# Nanobody mutations against a Streptomyces bifunctional DNA primase/polymerase

The starting design was a 125-residue nanobody (VHH) directed at a bifunctional DNA primase/polymerase from Streptomyces, possibly just one domain of it.

Target: MLPDELTTRDRWVRRSAAKVPLTSAGMAASSTDPQTWSTYKNAAASTVGVGLGFVLSDEDDVVCLDLDHCLNPLTGQLAPWAAAILRDAGATYVEVSPSGDGLHIWGRASVRQGRRIRRPDGTAVEVYGTDRYIAMTGRRHGSCPSLLADLSAVVSKLTA

Starting nanobody: DVQLVESGGGLVQPGGSLRLSCAASGRISDDQAMGWFRQAPGKEREFVVAIISEGNPFDAVSLEGRFTISRDNAKNTVYLQINSLRPEDTAVYYCASKYLEDVGGGGQPRLVIYWGQGTLVTVSS

Co-folded model of the target and the binder:
Amino acid sequence: MLPDELTTRDRWVRRSAAKVPLTSAGMAASSTDPQTWSTYKNAAASTVGVGLGFVLSDEDDVVCLDLDHCLNPLTGQLAPWAAAILRDAGATYVEVSPSGDGLHIWGRASVRQGRRIRRPDGTAVEVYGTDRYIAMTGRRHGSCPSLLADLSAVVSKLTA
Amino acid sequence: DVQLVESGGGLVQPGGSLRLSCAASGRISDDQAMGWFRQAPGKEREFVVAIISEGNPFDAVSLEGRFTISRDNAKNTVYLQINSLRPEDTAVYYCASKYLEDVGGGGQPRLVIYWGQGTLVTVSS
């Protein structure tokens, strides 16, 4: 179940297998051109591409934390660094990324520019709040709720 | 259902190499995880390595990069290259595949794992 806070916003796109954003009709879309975005209903009904994306915009405080290469796809074991971030995030919407080995943690915070934080082992956490689409899978991680929590403290900690 | 058949096991000297194969029957999508576990005598089965599609593999930290997985989607096959073999690598090696089975309704998809029969690798002088 996707959070209503996302599905009621008209900022949806389709995506190709190559992660290119597309309109529901199959034309090129852009994470910075609202004319290329659609309602959730129209994007979900489209068969263009391989899936959905949601566009982050500065019109609200919706953010996504992108944790890459942190989830073992056979054992389900979560890397300790990612488990720590998830614990700090608390009860908020989390889904498994399209690759199956990452997590997207959704919530609310003020983020002016996307940031990439590289961990000592070469992995990275990205924080996005605007001018980017995020692939949506609907594959909830664990028993997380379908709502967006305040992630301001988590974002502050990651970007300090 | 998916059936997994391992091959390539055998006797090898310390320092040697082996390449194991796992052929899957039935349809396996590129986004299904595949990988390897092993079970040494008297020990529990342990994770070795996994891969999804052409993404970066997940390795067991204790194996020090000596195990490399690759995947041939056209042949529905994964391979495990084992280098610099040590006596402690002696084990039965099992192929595994995992996918989400849709259970219908509003519930979460059910996770299903398939196992091969195993192939024995013996490292001895």
């Amino acid at each position: 179940m996707l959070p209503d806070e996302l599905t009621t916003r008209d900022r949806w796109v389709r995506r190709s297998a190559a992660k290119v954003p597309l309109t529901s009709a199959g034309m090129a879309a852009s994470s910075t051109d609202p004319q290329t975005w659609s309602t959730y209903k129209n994007a979900a009904a489209s068969t263009v591409g391989v899936g959905l994306g949601f566009v982050l915009s500065d019109e609200d405080d919706v953010v996504c934390l992108d944790l890459d290469h942190c989830l073992n796809p056979l054992t389900g074991q979560l890397a300790p660094w990612a488990a720590a971030i998830l614990r700090d995030a608390g009860a908020t919407y989390v889904e498994v990324s399209p690759s199956g080995d990452g997590l997207h943690i959704w919530g609310r915070a003020s983020v002016r520019q996307g940031r990439r934080i590289r961990r000592p082992d070469g992995t990275a956490v990205e924080v996005y709040g605007t001018d980017r689409y995020i692939a949506m899978t609907g594959r909830r991680h664990g028993s997380c709720p379908s709502l967006l929590a305040d992630l301001s403290a988590v974002v502050s900690k990651l970007t300090a | 259902d998916v059936q997994l058949v391992e091959s390539g096991g055998g006797l090898v000297q310390p320092g040697g190499s082996l390449r194991l194969s796992c052929a899957a029957s039935g349809r396996i999508s590129d986004d299904q995880a595949m990988g390897w576990f092993r079970q040494a005598p008297g020990k529990e089965r342990e994770f070795v390595v996994a891969i999804i599609s052409e993404g970066n593999p997940f390795d067991a930290v204790s194996l020090e990069g000596r195990f490399t997985i690759s995947r041939d989607n056209a042949k529905n096959t994964v391979y495990l290259q084992i280098n610099s073999l040590r006596p402690e690598d002696t084990a039965v090696y099992y192929c595994a595949s995992k996918y989400l089975e849709d259970v219908g309704g509003g519930g979460q998809p059910r996770l299903v794992i398939y196992w091969g029969q195993g192939t024995l690798v013996t490292v001895s002088s």

Numbering runs sequentially along each chain, rather than by an antibody scheme. All structures and binding changes were predicted computationally, and none was confirmed by measurement.

The nanobody sat mainly on the target's His69–Thr75 loop. Its Ala33, Phe37, Phe47, Ala50, Ile52 and Lys98 surrounded the stretch from target Asn72 to Thr75. In CDR2, Asn56 and Phe58 met target His69, while Leu100 in CDR3 reached target Arg139. Every mutation below was made in the nanobody, on the best design so far.

## p.Gly35Asn/p.Phe58Asn

Gly35 grazed target Leu74, and Phe58 lay across target His69, Leu71, Asn72, Pro73 and Asp101. The predicted annotation was strongly affinity-reducing. The mutant could not be placed reliably. Losing the broad ring or crowding Leu74 could each have been responsible.

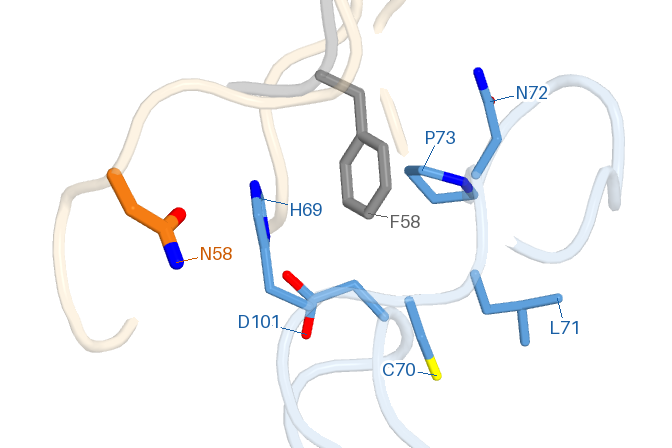
p.Phe58Asn overlaid on the earlier pose near target His69, Pro73 and Asp101, with the old side chain gray, the new one orange and target residues blue. The close-ups each come from a single predicted structure, whose polar contacts are dashed; a bond that most other predictions lack is treated as absent in the text.

## p.Asn56His/p.Asp102Tyr

Asn56 rested against target His69, while Asp102 had no lasting contact. With these mutations, the starting design was far outperformed in the prediction, and both were carried forward. His56 kept the His69 contact, and Tyr102 hydrogen-bonded to target Arg15. Tyrosine's longer reach may have helped, though neither mutation was tested alone.

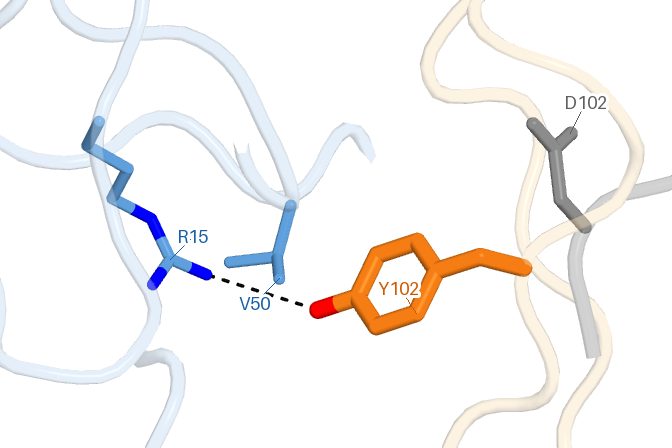
p.Asp102Tyr near target Arg15 and Val50, with the old binder overlaid on the new pose.

## p.His56Tyr/p.Lys98Arg

His56 touched target His69. Lys98 lay against target Leu74 and hydrogen-bonded to its backbone, close to the like-charged target Arg139. This mutant seemed, in the model, to bind far less strongly than the best design so far. Tyr56 still met His69, but Arg98 bonded to the Pro73 backbone instead, and nanobody Leu111 lost Arg139. The bulkier arginine may have fitted the loop poorly.

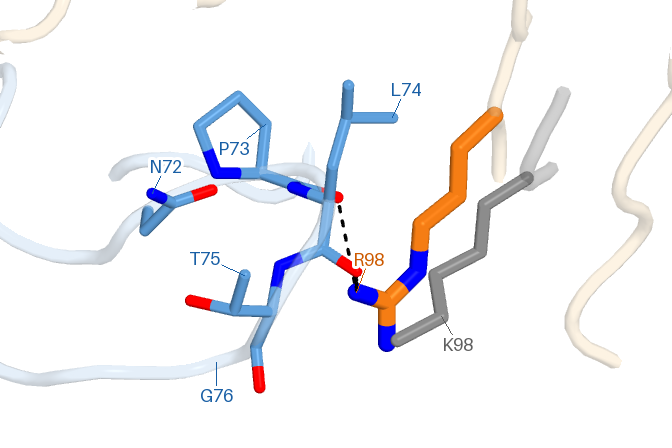
p.Lys98Arg beside target Pro73, Leu74 and Thr75.

## p.Asp31Asn/p.Gly105Thr

Asp31 formed a salt bridge with target Arg15 and touched Pro98, while Gly105 skimmed target Arg14, Ala44, Ser46 and Thr47. With both mutations in place, the binder was predicted to underperform the best design so far. Asn31 only brushed Pro98 and Ser99, and Thr105 held no contact. Losing the charge that paired with Arg15 was a plausible cause.

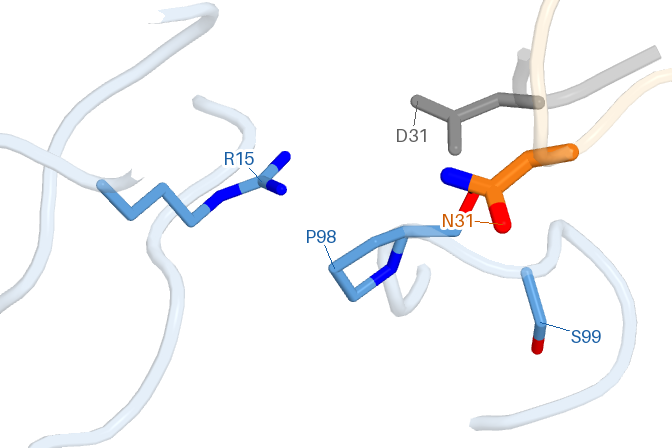
p.Asp31Asn with target Arg15, Pro98 and Ser99.

## p.Ala50Ser/p.Gly105Asn

Ala50 nestled against target Pro73 and Leu74, and Gly105 had only glancing contacts. The computed annotation was strongly affinity-reducing. Ser50 kept the same neighbours, and Asn105 grazed target Ala44 and Ala45. A hydroxyl against nonpolar side chains may have been costly, but the contacts alone did not explain so large a drop.

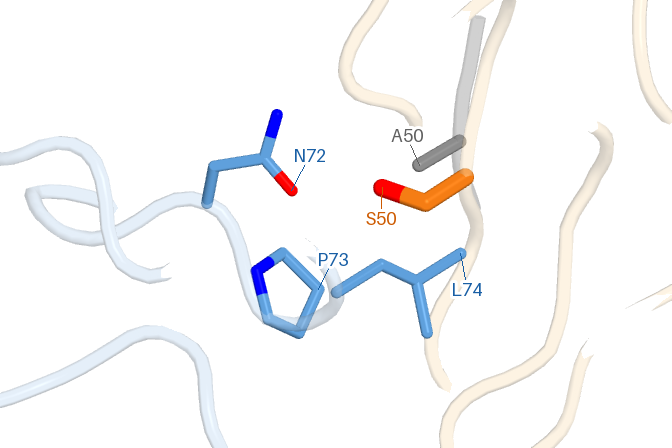
p.Ala50Ser next to target Asn72, Pro73 and Leu74.

## p.Gln32His/p.Phe58Tyr

Gln32 had no stable partner, whereas Phe58 spanned the target loop and Asp101. Once these mutations were made, the best design so far was outperformed in predicted binding, and both were retained. His32 likewise found no partner. Tyr58 preserved the ring's contacts and added a hydrogen bond to target Asp101, making its hydroxyl the likelier source of the gain.

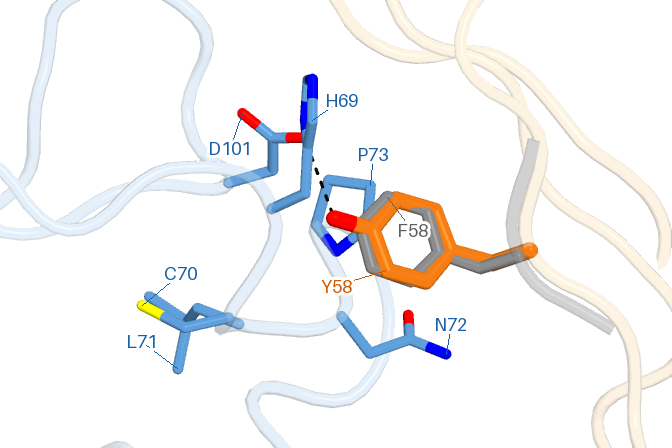
p.Phe58Tyr among target His69, Leu71, Asn72, Pro73 and Asp101.

## p.Tyr58Lys/p.Gly106Thr

Tyr58 covered the loop and bonded to target Asp101, while Gly106 brushed target Tyr40 and Ala44. Modelling suggested that the mutant bound far less strongly than the best design so far. Neither new residue held a contact, and nanobody Asp59 replaced His56 against target His69. A flexible lysine apparently could not stand in for the flat ring, despite the acidic partner available.

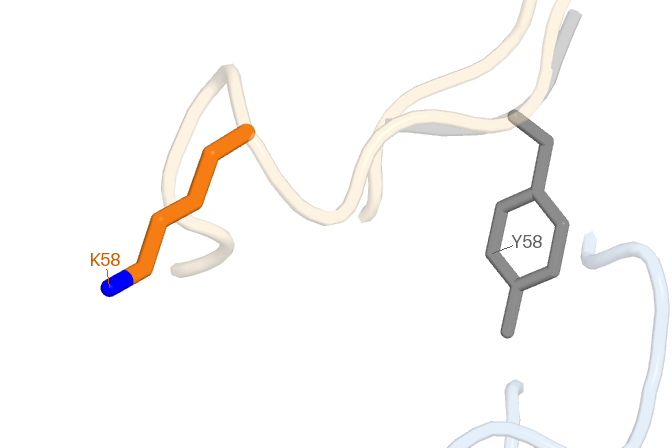
p.Tyr58Lys, with the old binder overlaid on the new pose and no target residue close enough to draw.

## p.Asp30Gln/p.Tyr58Leu

Asp30 touched target Ala17, and Tyr58 engaged the loop and Asp101. Carrying these mutations, the binder was expected to fall far short of the best design so far. No dependable binding arrangement emerged. Hydrophobicity alone may not have sufficed at position 58, although the lost Asp30 charge could also have mattered.

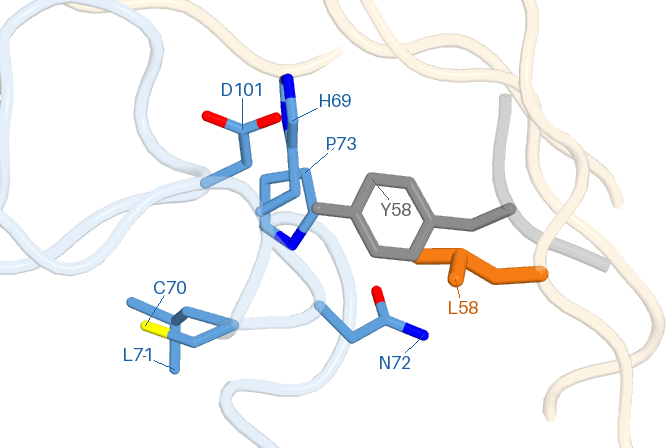
p.Tyr58Leu with target His69, Leu71, Pro73 and Asp101.

## p.His56Gly/p.Leu100Ile

His56 leaned on target His69, and Leu100 on target Arg139. The pair was annotated as strongly affinity-reducing in the prediction. Ile100 still reached Arg139 and nanobody Tyr102 gained target Thr137, but Gly56 lost His69. Removing that side chain was the more visible cost, though isoleucine's branching may have contributed.

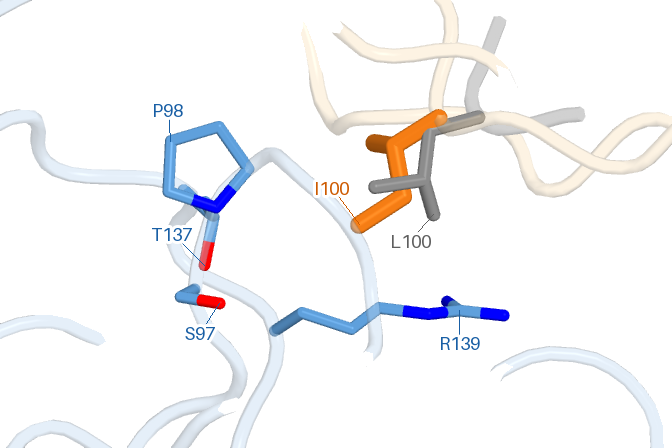
p.Leu100Ile near target Pro98, Thr137 and Arg139.

## p.Gly35Gln/p.Leu111Met

Gly35 lay just within reach of target Leu74, and Leu111 rested on target Arg139. Against this mutant, the best design so far remained by far the better predicted binder. The model gave no trustworthy placement. As with asparagine, a side chain at position 35 may have obstructed Leu74.

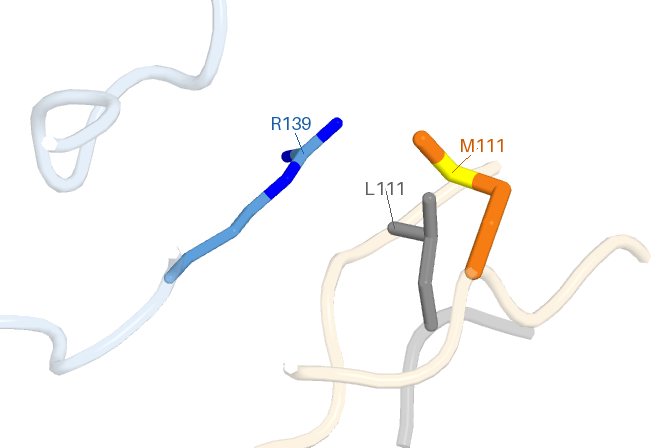
p.Leu111Met overlaid on the earlier pose beside target Arg139.

## p.Asp31Ala/p.His56Arg

Asp31 paired with target Arg15 and touched Pro98, while His56 met target His69. The mutant appeared, by computation, to bind far less strongly than the best design so far. Ala31 lost its contacts. Arg56 formed salt bridges with target Asp68 and Asp101, but the pose moved and nanobody Tyr58 lost its Asp101 hydrogen bond. The new bridges apparently did not repay those losses.

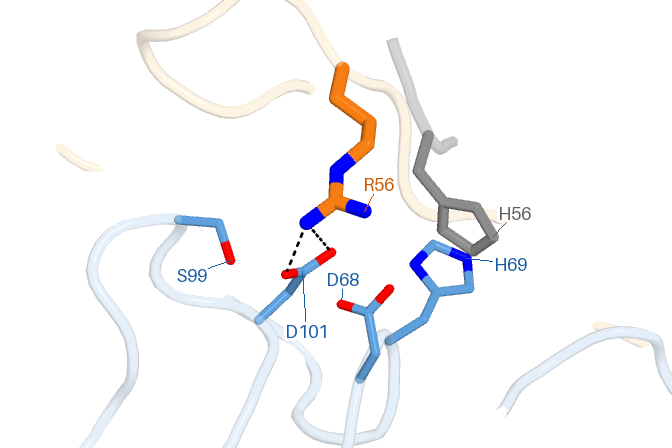
p.His56Arg with target Asp68, His69 and Asp101.

## p.Ile52Leu/p.Gly105Ala

Ile52 contacted target Pro73 and Asp101, and Gly105 skimmed target Ala44 and Ser46. With these mutations in place, the binder roughly matched the best design so far in predicted affinity, and neither was kept. Leu52 retained both partners and Ala105 gained target Thr47, while several contacts lapsed, including nanobody Asp31's bridge to Arg15. Gains and losses may have cancelled.

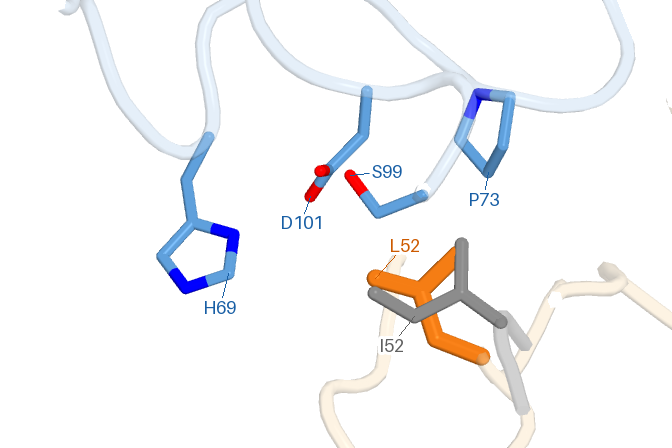
p.Ile52Leu near target His69, Pro73, Ser99 and Asp101.

## p.Asp30Asn/p.Ala33Asp

Asp30 lay against target Ala17, and Ala33 against target Pro73. The modelled annotation was strongly affinity-reducing. The complex had no reliable geometry. Burying a carboxylate beside proline was probably unfavorable, though neutralizing Asp30 was another possible cause.

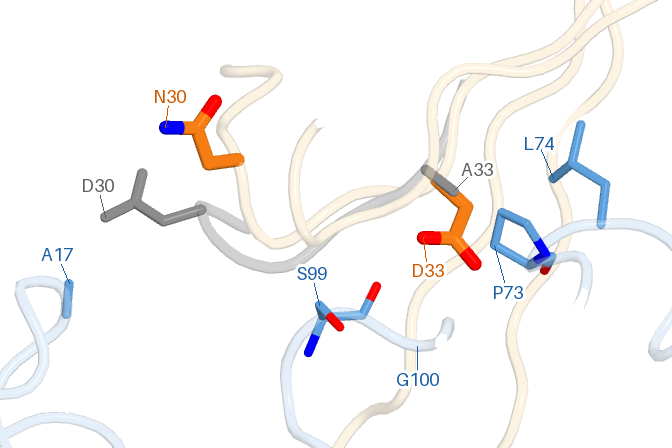
p.Asp30Asn/p.Ala33Asp overlaid on the earlier pose near target Ala17, Pro73 and Leu74.

## p.Gly35Leu/p.Ile52Lys

Gly35 bordered target Leu74, while Ile52 touched target Pro73 and Asp101. After these mutations, the best design so far was still predicted to be much the better binder. The mutant's placement was uncertain. Even a nonpolar side chain may have been too large at position 35, and Lys52 brought charge to a largely nonpolar contact.

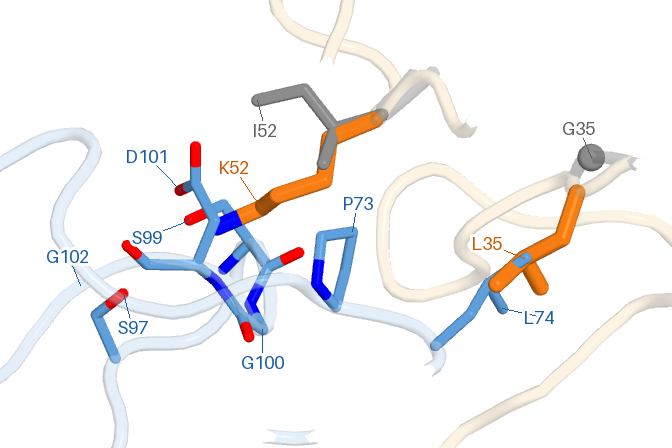
p.Gly35Leu/p.Ile52Lys overlaid on the earlier pose near target Pro73, Leu74 and Asp101.

## p.Ser53Lys/p.Leu100Tyr

Ser53 had no persistent contact, and Leu100 touched target Arg139. This mutant seemed, in the prediction, to bind more strongly than the best design so far, and both mutations were carried forward. Lys53 found no partner, but Tyr100 spanned target Val96 and Arg139. The pose shifted: nanobody Asp31 switched its salt bridge from Arg15 to Arg139, Tyr102 bonded to the target's Thr137 backbone, and Leu111 left Arg139. An aromatic face suits arginine's flat guanidinium group and may have encouraged this arrangement.

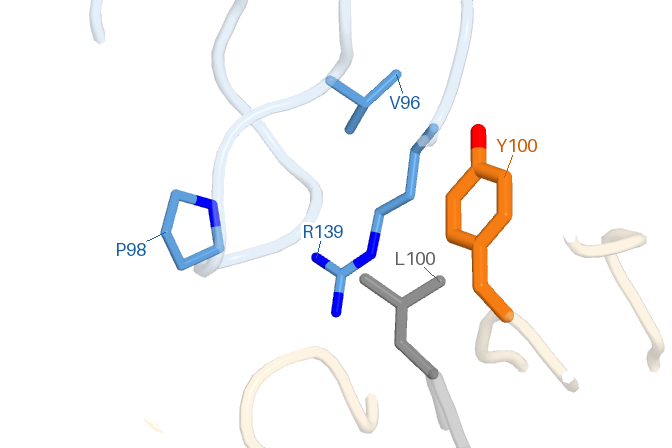
p.Leu100Tyr with target Val96, Pro98 and Arg139.

## p.Tyr58Ala/p.Pro109Phe

Tyr58 lay on target Leu71, Asn72 and Pro73 and bonded to Asp101, while Pro109 touched target Gly138. With both replaced, the binder was computed to underperform the best design so far by a wide margin. Phe109 added Arg139, but Ala58 held nothing and nanobody Tyr102 lost its Thr137 bond. Removing the ring was again the likeliest cause.

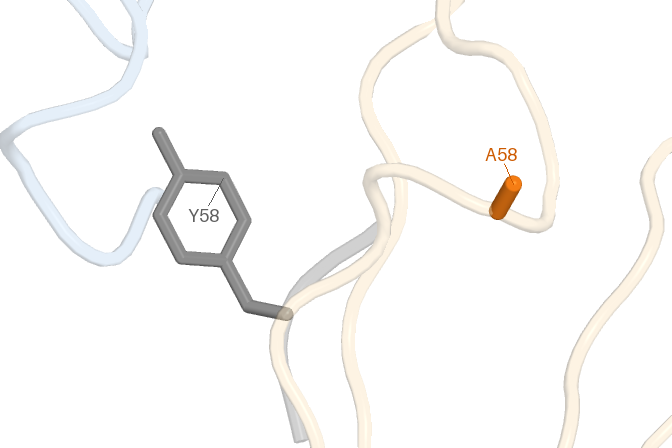
p.Tyr58Ala, with the old binder overlaid on the new pose and no target residue near enough to show.

## p.Ala33Val/p.His56Arg

Ala33 touched target Pro73, and His56 touched target His69. The predicted annotation was affinity-reducing. Val33 added Leu74, while Arg56 hydrogen-bonded to His69 and formed a salt bridge with Asp101. However, nanobody Lys98 moved its backbone bond from Leu74 to Pro73, and Tyr100 lost Val96. The added bulk may have unsettled the fit.

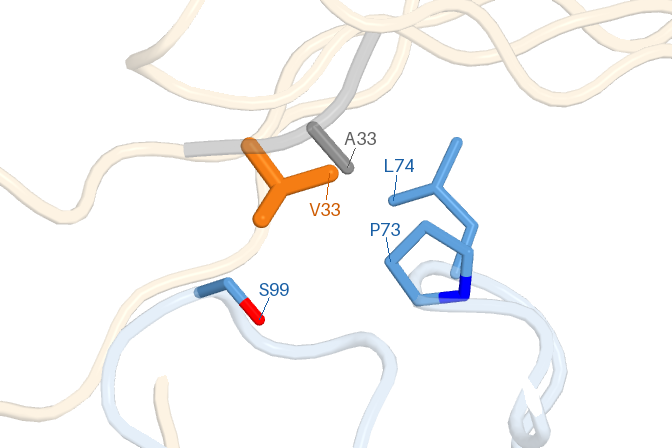
p.Ala33Val beside target Pro73, Leu74 and Ser99.

## Final design

The best design overall was p.Gln32His/p.Ser53Lys/p.Asn56His/p.Phe58Tyr/p.Leu100Tyr/p.Asp102Tyr. It was predicted to bind far better than the start, with a confidently modelled interface.

Final nanobody: DVQLVESGGGLVQPGGSLRLSCAASGRISDDHAMGWFRQAPGKEREFVVAIIKEGHPYDAVSLEGRFTISRDNAKNTVYLQINSLRPEDTAVYYCASKYYEYVGGGGQPRLVIYWGQGTLVTVSS

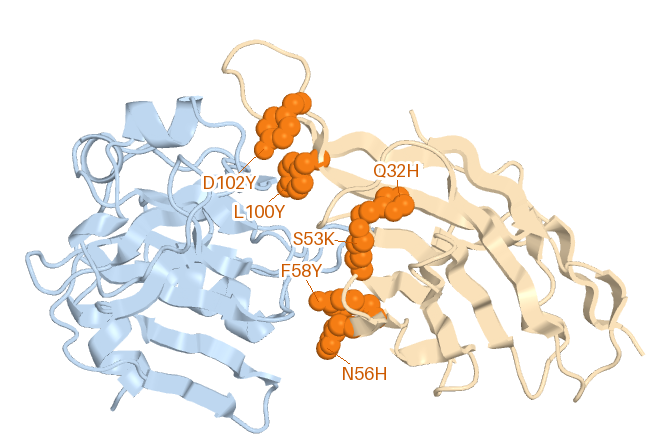
The whole final complex, with the target pale blue, the binder pale orange and side chains differing from the start shown as orange spheres.

## What the target wants from a binder

The predictions favored a close, mostly nonpolar cradle for target Pro73 and Leu74. In the nanobody, this meant small residues at Ala33, Gly35 and Ala50, isoleucine or leucine at 52, and Lys98 bonding to the Leu74 backbone. Framework Phe37 and Phe47 completed it but were never varied. Position 58 favored an aromatic ring, preferably tyrosine to reach target Asp101, with His56 alongside against target His69.

The target's basic residues were met by acidic and aromatic side chains. Nanobody Asp30 paired with Arg15 and Arg139, Asp31 with Arg139, and Glu54 with Lys19. Tyr100 covered target Val96 and Arg139, while Tyr102, Gln108 and Pro109 held the target's Thr137–Arg140 loop.

The predictions argued against bulk or added polarity in the cradle, losing the ring at 58, replacing His56 with glycine, tyrosine or arginine, and neutralizing Asp30 or Asp31. Since mutations always came in pairs, these preferences were inferred, with the repeated results at position 58 giving the firmest support.